The target is a transposase from Cyanobacteriota, a member of the class of enzymes that move DNA segments around genomes.

Target sequence: MSEAHISQNNDRTLEKALTNRIIDDYFDNSESWLRAILRMCIFSLAHLNKKPVFIVECPNQAVAKRLSRKTYPFRGLVYYLTDNLYSGDRTLFCYQDTKDGTWHCFDTSTNSWRNLHNLRSRS

The binding site is largely helical and hydrophobic. It runs from Leu14, Leu18 and Ile22 past Phe27 and Leu38 to Pro73, Leu77 and Leu81, with strands contributing Phe43, Leu45 and Phe54. Charged residues, including Asp11, Glu15 and Arg21, punctuate this surface.

The starting design is a 65-residue minibinder: SDEELIDAALDFAKEIMEELKSFLEEHGAGNGSGDDDDRRLAILIIVIIQARKFLRRLRRRRASQ

In silico complex, binder last:
């Protein structure tokens, strides 16, 4: 009976295992900060006010601030992922405040920080 | 099995990776700029997202039988 407890979170576990395998298999420049970013951050496409937004969930403020200063790698990702030139090209670099759970996000559309209660529309 | 699903998604990821690398070499080879890390990050992010979507499709197909 007790041996079945681990099955309930298998969707996220499988996707994380897949992500780590992709990084391990195709990450040829092991000294690059790219590897650290890919492992520390969670990437997703979400919607904010019914428009697609690329979300980078960062482990802390320091990572989010570093990414906010070098946004060029993320340009065009929304266009590519949606195949829609009218979607805009907006990325949020977000970290969660440990005190109150608020998400602090750098918004590339305004070049400014904003606070969000929830990163993704609920479905 | 879960490992078979991951292996299938990895095969798909390999195909996308090779296609994107070829596309970018064909279109981006002309400048020699210092943006190679930026391109590799973008490629890997795209590959990861598409492979995860593929894995979700495989799991839904097997679960619906």
């Amino acid at each position: 009976m007790s041996e079945a407890h681990i099955s309930q979170n298998n969707d996220r576990t499988l996707e994380k295992a897949l992500t780590n395998r992709i990084i391990d298999d195709y990450f040829d420049n092991s000294e690059s900060w790219l590897r650290a970013i890919l492992r520390m951050c969670i990437f997703s496409l979400a919607h904010l006010n019914k428009k697609p937004v690329f979300i980078v969930e960062c482990p802390n403020q320091a990572v989010a601030k570093r990414l906010s200063r070098k946004t060029y790698p993320f340009r065009g990702l929304v266009y590519y992922l949606t195949d829609n030139l009218y979607s805009g090209d907006r990325t949020l670099f977000c970290y969660q405040d440990t005190k109150d759970g608020t998400w602090h996000c750098f918004d590339t559309s305004t070049n400014s920080w904003r606070n969000l209660h929830n990163l993704r529309s609920r479905s | 099995s879960d490992e078979e699903l991951i292996d299938a998604a990895l095969d798909f990821a390999k195909e996308i990776m090779e296609e994107l690398k070829s596309f970018l070499e064909e279109h981006g080879a002309g400048n020699g700029s210092g943006d190679d890390d930026d391109r590799r990050l973008a490629i890997l992010i795209i590959v990861i997202i598409q492979a995860r979507k593929f894995l979700r499709r495989l799991r839904r197909r097997r679960a619906s039988q």

Its first helix lies along the target from Leu14 to Tyr26, while its second offers a row of leucines and isoleucines followed by arginines that form salt bridges. All structures and effects described here come from computational prediction of the interface, not from measurement.

## Variant 1: positions 14 and 38

What is the expected outcome of changing the binder's lysine 14 to phenylalanine and aspartate 38 to isoleucine?

Result: Probably unchanged binding. Each new side chain keeps its predecessor's partner, target Tyr26 for position 14 and target Pro73 for position 38. Making both contacts hydrophobic brings no evident benefit, so the starting design remains the incumbent, the best design so far and the basis for the next variant.

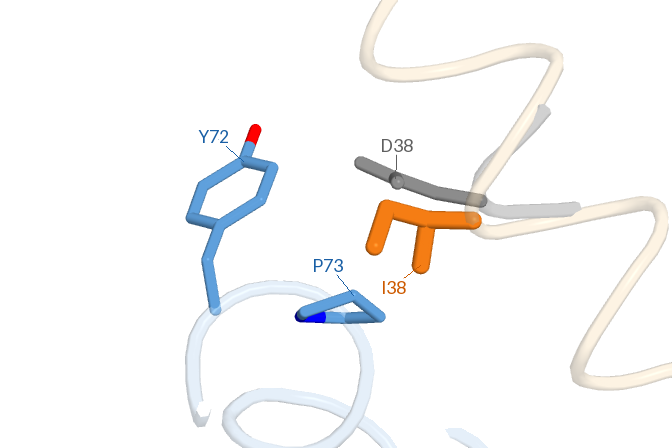
Aspartate 38 to isoleucine near target Tyr72 and Pro73, with the old binder overlaid on the new pose, the old side chain gray, the new one orange and target residues blue. These views use one predicted model apiece and draw its polar contacts as dashes; a bond that most other predictions lack is treated as absent in the text.

## Variant 2: positions 37 and 49

Does changing aspartate 37 to glutamate and isoleucine 49 to tyrosine make binding tighter or looser?

Result: Tighter, according to the prediction. Tyr49 keeps the isoleucine's contacts with target Phe54 and Leu81 and also reaches the strand residues Phe43, Ser44 and Leu45. Position 37 trades target Leu34 for Glu31, a neighbor of like charge.

The ring's broader reach looks the likelier source of the gain, but neither substitution is tested alone. Both are carried forward.

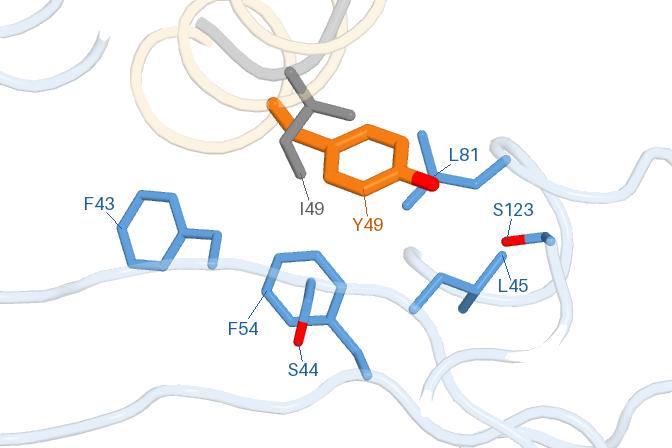
Isoleucine 49 to tyrosine, with target Phe43, Ser44, Leu45, Phe54 and Leu81.

## Variant 3: position 37

Will changing glutamate 37 to tyrosine let the binder engage the target more strongly?

Result: No, predicted binding is weaker. Tyrosine removes the like-charge pairing with target Glu31, still touches that residue and adds target Leu34. These contacts look favorable and do not explain the loss. Glu37 stays.

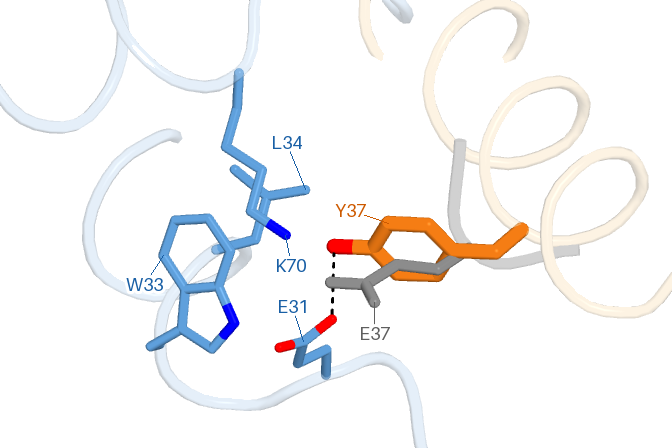
Glutamate 37 to tyrosine among target Glu31, Trp33, Leu34 and Lys70.

## Variant 4: position 56

Does the binder hold on as well after changing arginine 56 to lysine?

Result: Yes, about as well in the model. Lysine preserves the salt bridge to target Glu15, although it and the binder's Leu55 no longer nestle against that residue. A positive charge of either kind may be enough here. The incumbent keeps Arg56.

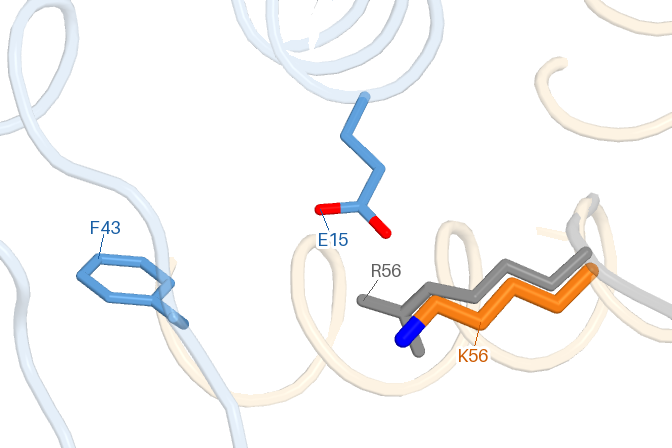
Arginine 56 to lysine, with target Glu15 and Phe43.

## Variant 5: position 17

What should we expect from changing methionine 17 to valine?

Result: Predicted binding hardly changes. The long methionine reaches target Tyr26 and Phe27, whereas the shorter valine finds no lasting partner. That suggests these contacts contribute little. With nothing gained, Met17 stays.

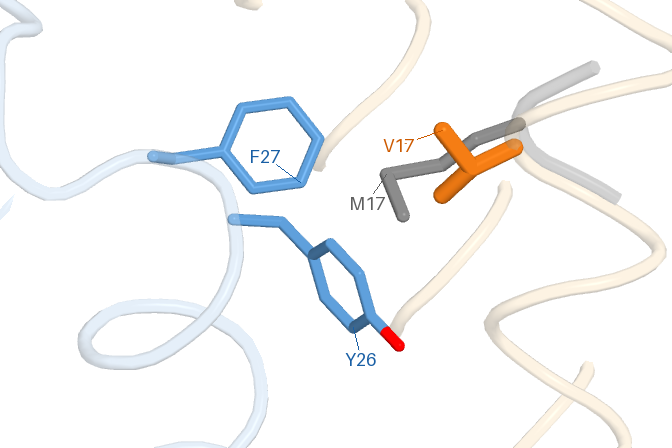
Methionine 17 to valine beside target Tyr26 and Phe27.

## Variant 6: position 41

Is binding tighter or looser after changing leucine 41 to phenylalanine?

Result: Neither; computed binding is about the same. Both side chains touch target Leu34, Leu38 and Pro73, and the ring exchanges target Lys70 for Phe74. This hydrophobic patch seems to accept either an aliphatic or an aromatic partner. Leu41 is retained.

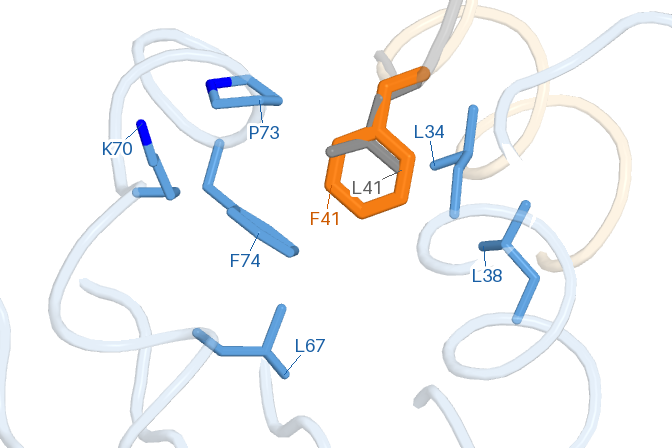
Leucine 41 to phenylalanine among target Leu34, Leu38, Lys70, Pro73 and Phe74.

## Variant 7: position 3

Will changing glutamate 3 to tryptophan strengthen the interaction?

Result: No, its predicted strength is similar. Glu3 forms a salt bridge with target Arg21 in the starting design, but has no stable target contact in the incumbent. Tryptophan finds none either, despite its size, and is not adopted.

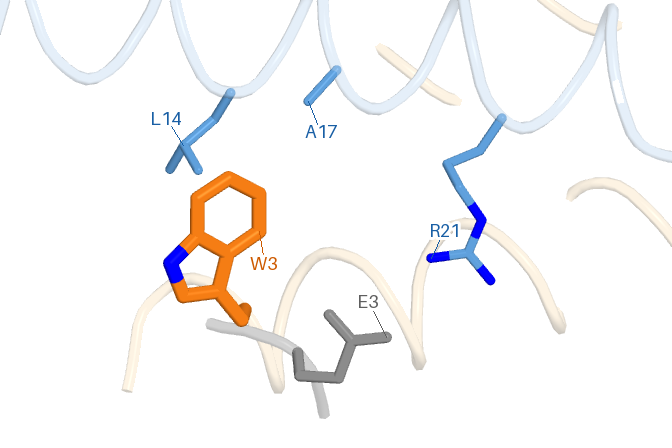
Glutamate 3 to tryptophan, with target Leu14, Ala17 and Arg21.

## Variant 8: position 23

Does the binder keep its grip after changing phenylalanine 23 to tyrosine?

Result: Yes, the modelled grip is much the same. Neither ring makes sustained contact with the target, so the added hydroxyl apparently has little to offer. Phe23 stays.

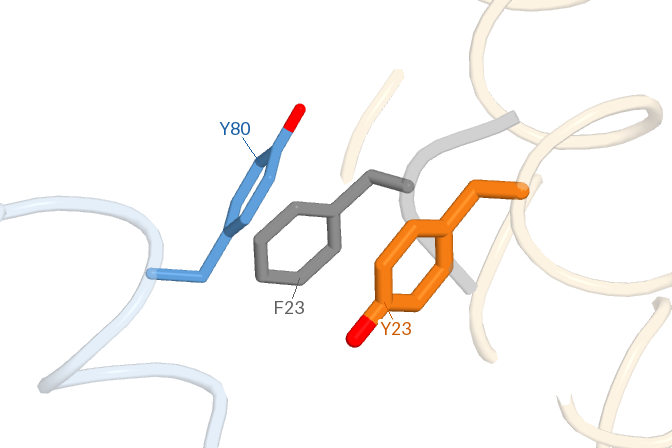
Phenylalanine 23 to tyrosine, with target Tyr80.

## Variant 9: position 23 again

What is the likely effect of changing phenylalanine 23 to methionine?

Result: Binding is expected to stay about level. The flexible methionine, like the ring it replaces, has no consistent target partner. This position seems to matter little to the incumbent's interface, and it keeps its phenylalanine.

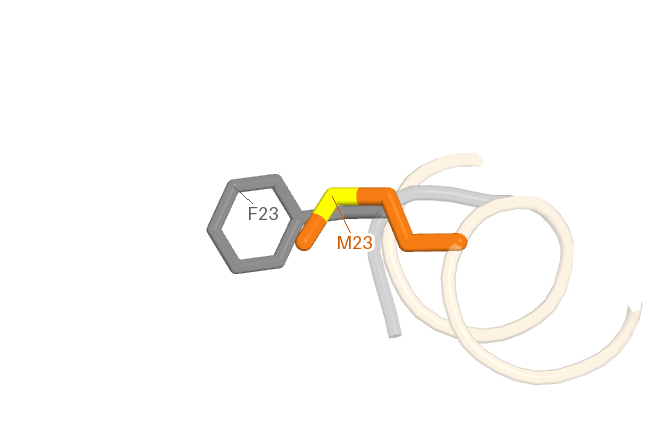
Phenylalanine 23 to methionine, with the old binder overlaid on the new pose and no target residue near enough to draw.

## Variant 10: position 13

Does changing alanine 13 to tyrosine tighten or loosen binding?

Result: It loosens predicted binding. Alanine rests against target Ile22, and tyrosine keeps that contact while reaching Asp25. Elsewhere, the binder's Arg40 and Leu44 pick up target Tyr26, while its Met17 loses target Phe27.

One reading is that the bulky ring disturbs a close fit suited to a methyl group, even as it adds contacts. Ala13 stays.

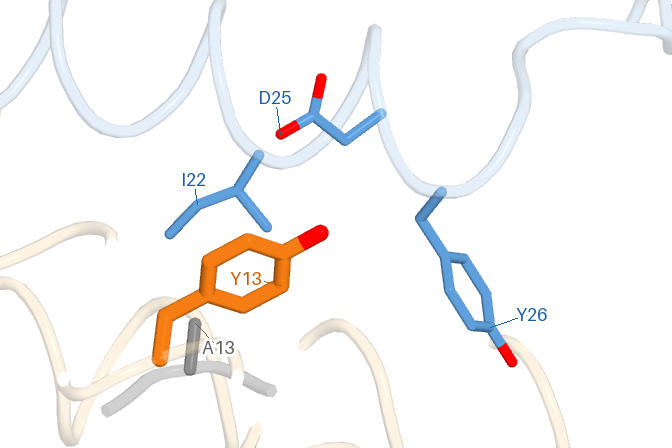
Alanine 13 to tyrosine beside target Ile22, Asp25 and Tyr26.

## Variant 11: position 50

Will changing glutamine 50 to lysine make the binder engage more strongly?

Result: Yes, more strongly in the prediction. Glutamine lies against target Leu81, whereas lysine only grazes it and forms no new salt bridge. The contacts do not account for the improvement. Lys50 joins the incumbent.

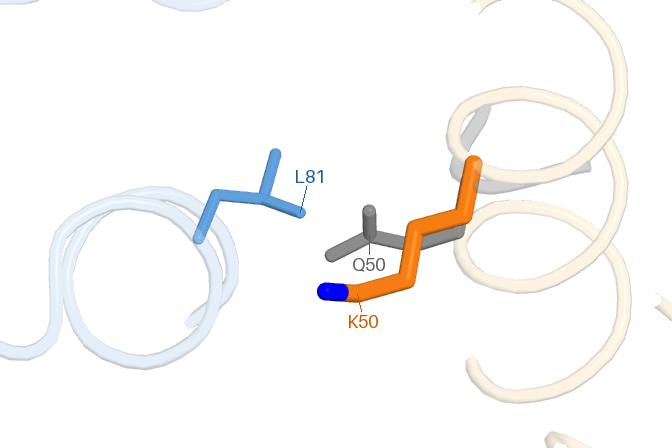
Glutamine 50 to lysine near target Leu81.

## Variant 12: position 44

Does the binder still hold on as well after changing leucine 44 to glycine?

Result: Yes, and it is predicted to hold on better. Leucine contacts target Ile23, Phe27 and Leu38, while glycine just brushes the last two. The binder's Glu37 now meets target Trp33 and Leu34 and forms a salt bridge with Lys70, although binder Met17 and Ile48 lose some contacts.

Glycine usually destabilizes a helix, but removing the side chain may let this one settle more comfortably against the target. Gly44 is carried forward.

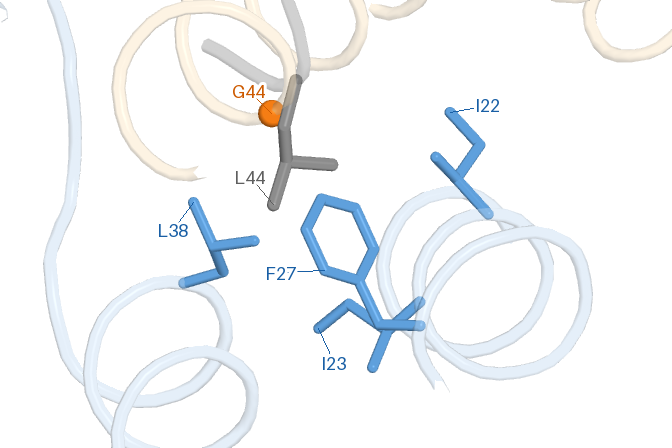
Leucine 44 to glycine among target Ile22, Ile23, Phe27 and Leu38.

## Variant 13: positions 17 and 49

What is the expected outcome of changing methionine 17 to glycine and tyrosine 49 to phenylalanine?

Result: Diminished binding is predicted. Position 17 loses target Tyr26. Phe49 keeps target Ser44, Leu45 and Leu81 and adds Phe43 and Phe54, which Tyr49 no longer touches in the incumbent.

Glycine may weaken the first helix, or the tyrosine hydroxyl may matter; this variant cannot separate the two. Neither substitution is kept.

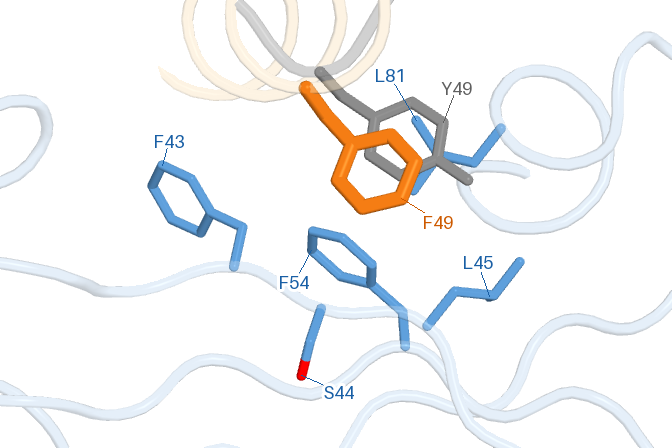
Tyrosine 49 to phenylalanine, with target Phe43, Ser44, Leu45, Phe54 and Leu81.

## Variant 14: position 44 again

Is binding tighter or looser after changing glycine 44 to valine?

Result: Far looser, by the prediction. Valine makes fuller contact with target Phe27, but the binder's Glu37 and Leu41 lose target Trp33, and its Arg40 no longer rests against target Glu31.

Both leucine and valine fare worse than glycine, suggesting that bulk here props the start of the second helix away from the target. Valine, which branches next to the backbone, may be especially hard to accommodate. Gly44 stays.

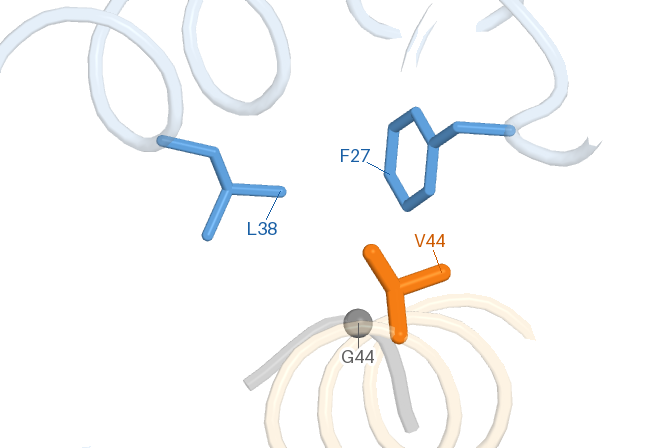
Glycine 44 to valine beside target Phe27 and Leu38.

## Variant 15: position 10

Will changing leucine 10 to alanine strengthen binding?

Result: No, computed binding is about as strong. Alanine keeps target Arg21 but gives up Leu18. Meanwhile, binder Asp7 forms a salt bridge with target Arg21 and binder Leu20 meets target Tyr80, which may offset the loss. The incumbent retains Leu10.

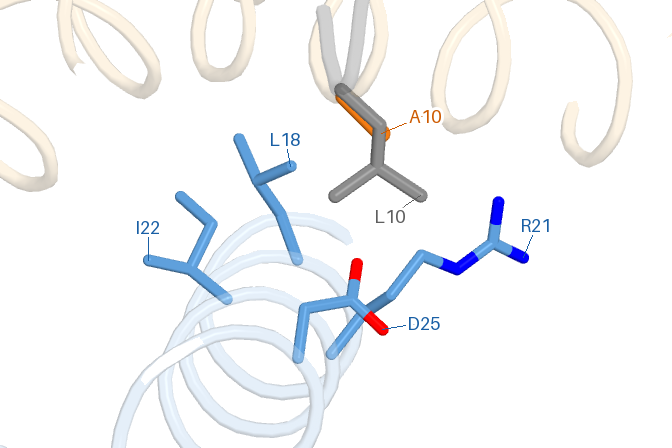
Leucine 10 to alanine, with target Leu18, Arg21, Ile22 and Asp25.

## Variant 16: positions 21 and 40

Does the binder hold on as well after changing lysine 21 to glutamate and arginine 40 to lysine?

Result: Yes, about as well in the model. Position 21 has no regular target contact in either form. Arg40 donates a hydrogen bond to the backbone of target Tyr26, touches Phe27 and pairs with Glu31; lysine replaces all this with a contact to target Leu34.

Binder Glu37 also loses its salt bridge, while binder Leu10 and Lys14 gain contacts with target Tyr26, perhaps compensating. Neither substitution is adopted.

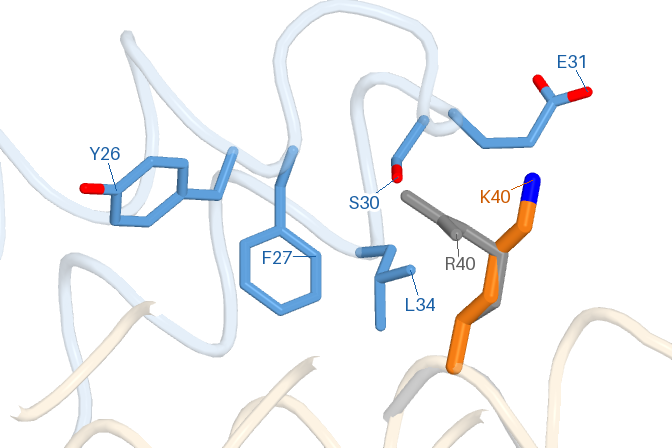
Arginine 40 to lysine among target Tyr26, Phe27, Ser30, Glu31 and Leu34.

## Variant 17: position 21

What should we expect from changing lysine 21 to glutamate alone?

Result: Essentially unchanged predicted binding. Neither side chain engages the target directly. Yet the gains at target Tyr26 and the loss of binder Glu37's salt bridge both recur, so those shifts do not require the substitution at position 40. The incumbent stands.

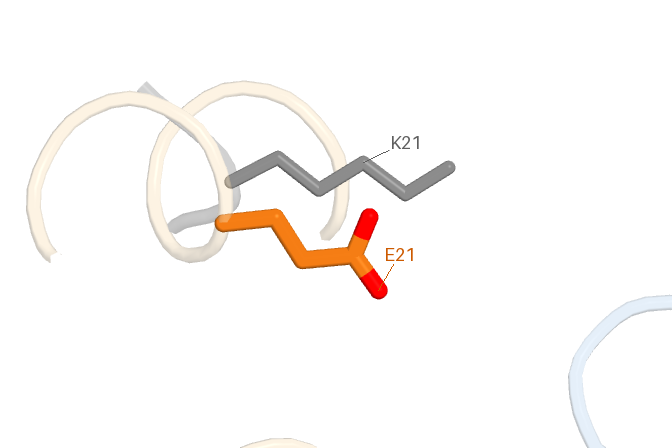
Lysine 21 to glutamate, with no target residue near enough to draw.

## What this target wants

The best design overall is variant 12: SDEELIDAALDFAKEIMEELKSFLEEHGAGNGSGDDEDRRLAIGIIVIYKARKFLRRLRRRRASQ

It carries four substitutions: aspartate 37 to glutamate, leucine 44 to glycine, isoleucine 49 to tyrosine and glutamine 50 to lysine. Its predicted binding is far better than the starting design's, and its interface is modelled with confidence.

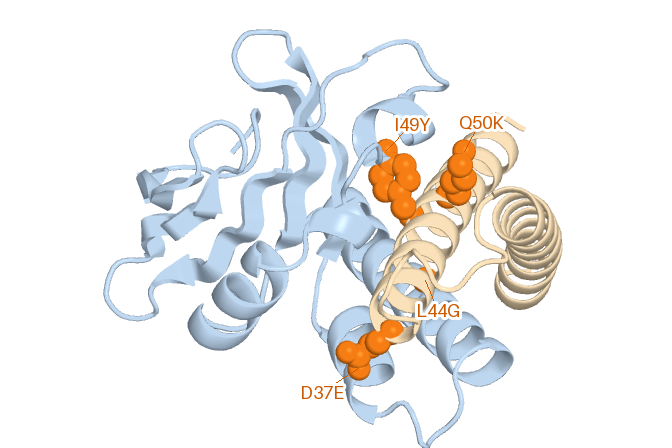
The final complex, with the target pale blue, the binder pale orange and side chains that differ from the start as orange spheres.

The predictions favor a hydrophobic face carried mainly by the binder's second helix. Leu41 sits against the target patch around Leu34 and Leu38, where phenylalanine also serves. Ile45 meets target Phe43, Phe54 and Phe74, Ile46 meets target Leu77 and Tyr80, and Ile48 meets target Thr19, Ile22 and Leu38, though these isoleucines are never varied. The first helix adds cover over target Leu14, Leu18 and Ile22.

Complementary charges flank this face. At one end, binder Arg52 and Arg56 pair with target Glu15, and binder Arg59 with target Asp11. At the other, binder Glu37 and Asp38 pair with target Lys70, and binder Arg40 with target Glu31. Lysine appears tolerated at positions 40 and 56.

The clearest predicted preference is for glycine at binder position 44. The predictions also favor lysine at 50 and the combination of glutamate at 37 with tyrosine at 49. They argue against leucine or valine at 44, tyrosine at 13 or 37, and glycine at 17 combined with phenylalanine at 49, while the substitutions tried at 3, 10, 21 and 23 make little difference. Against this target, they favor keeping side chains small where the helices appear to fit closely, even when a larger residue offers more contact.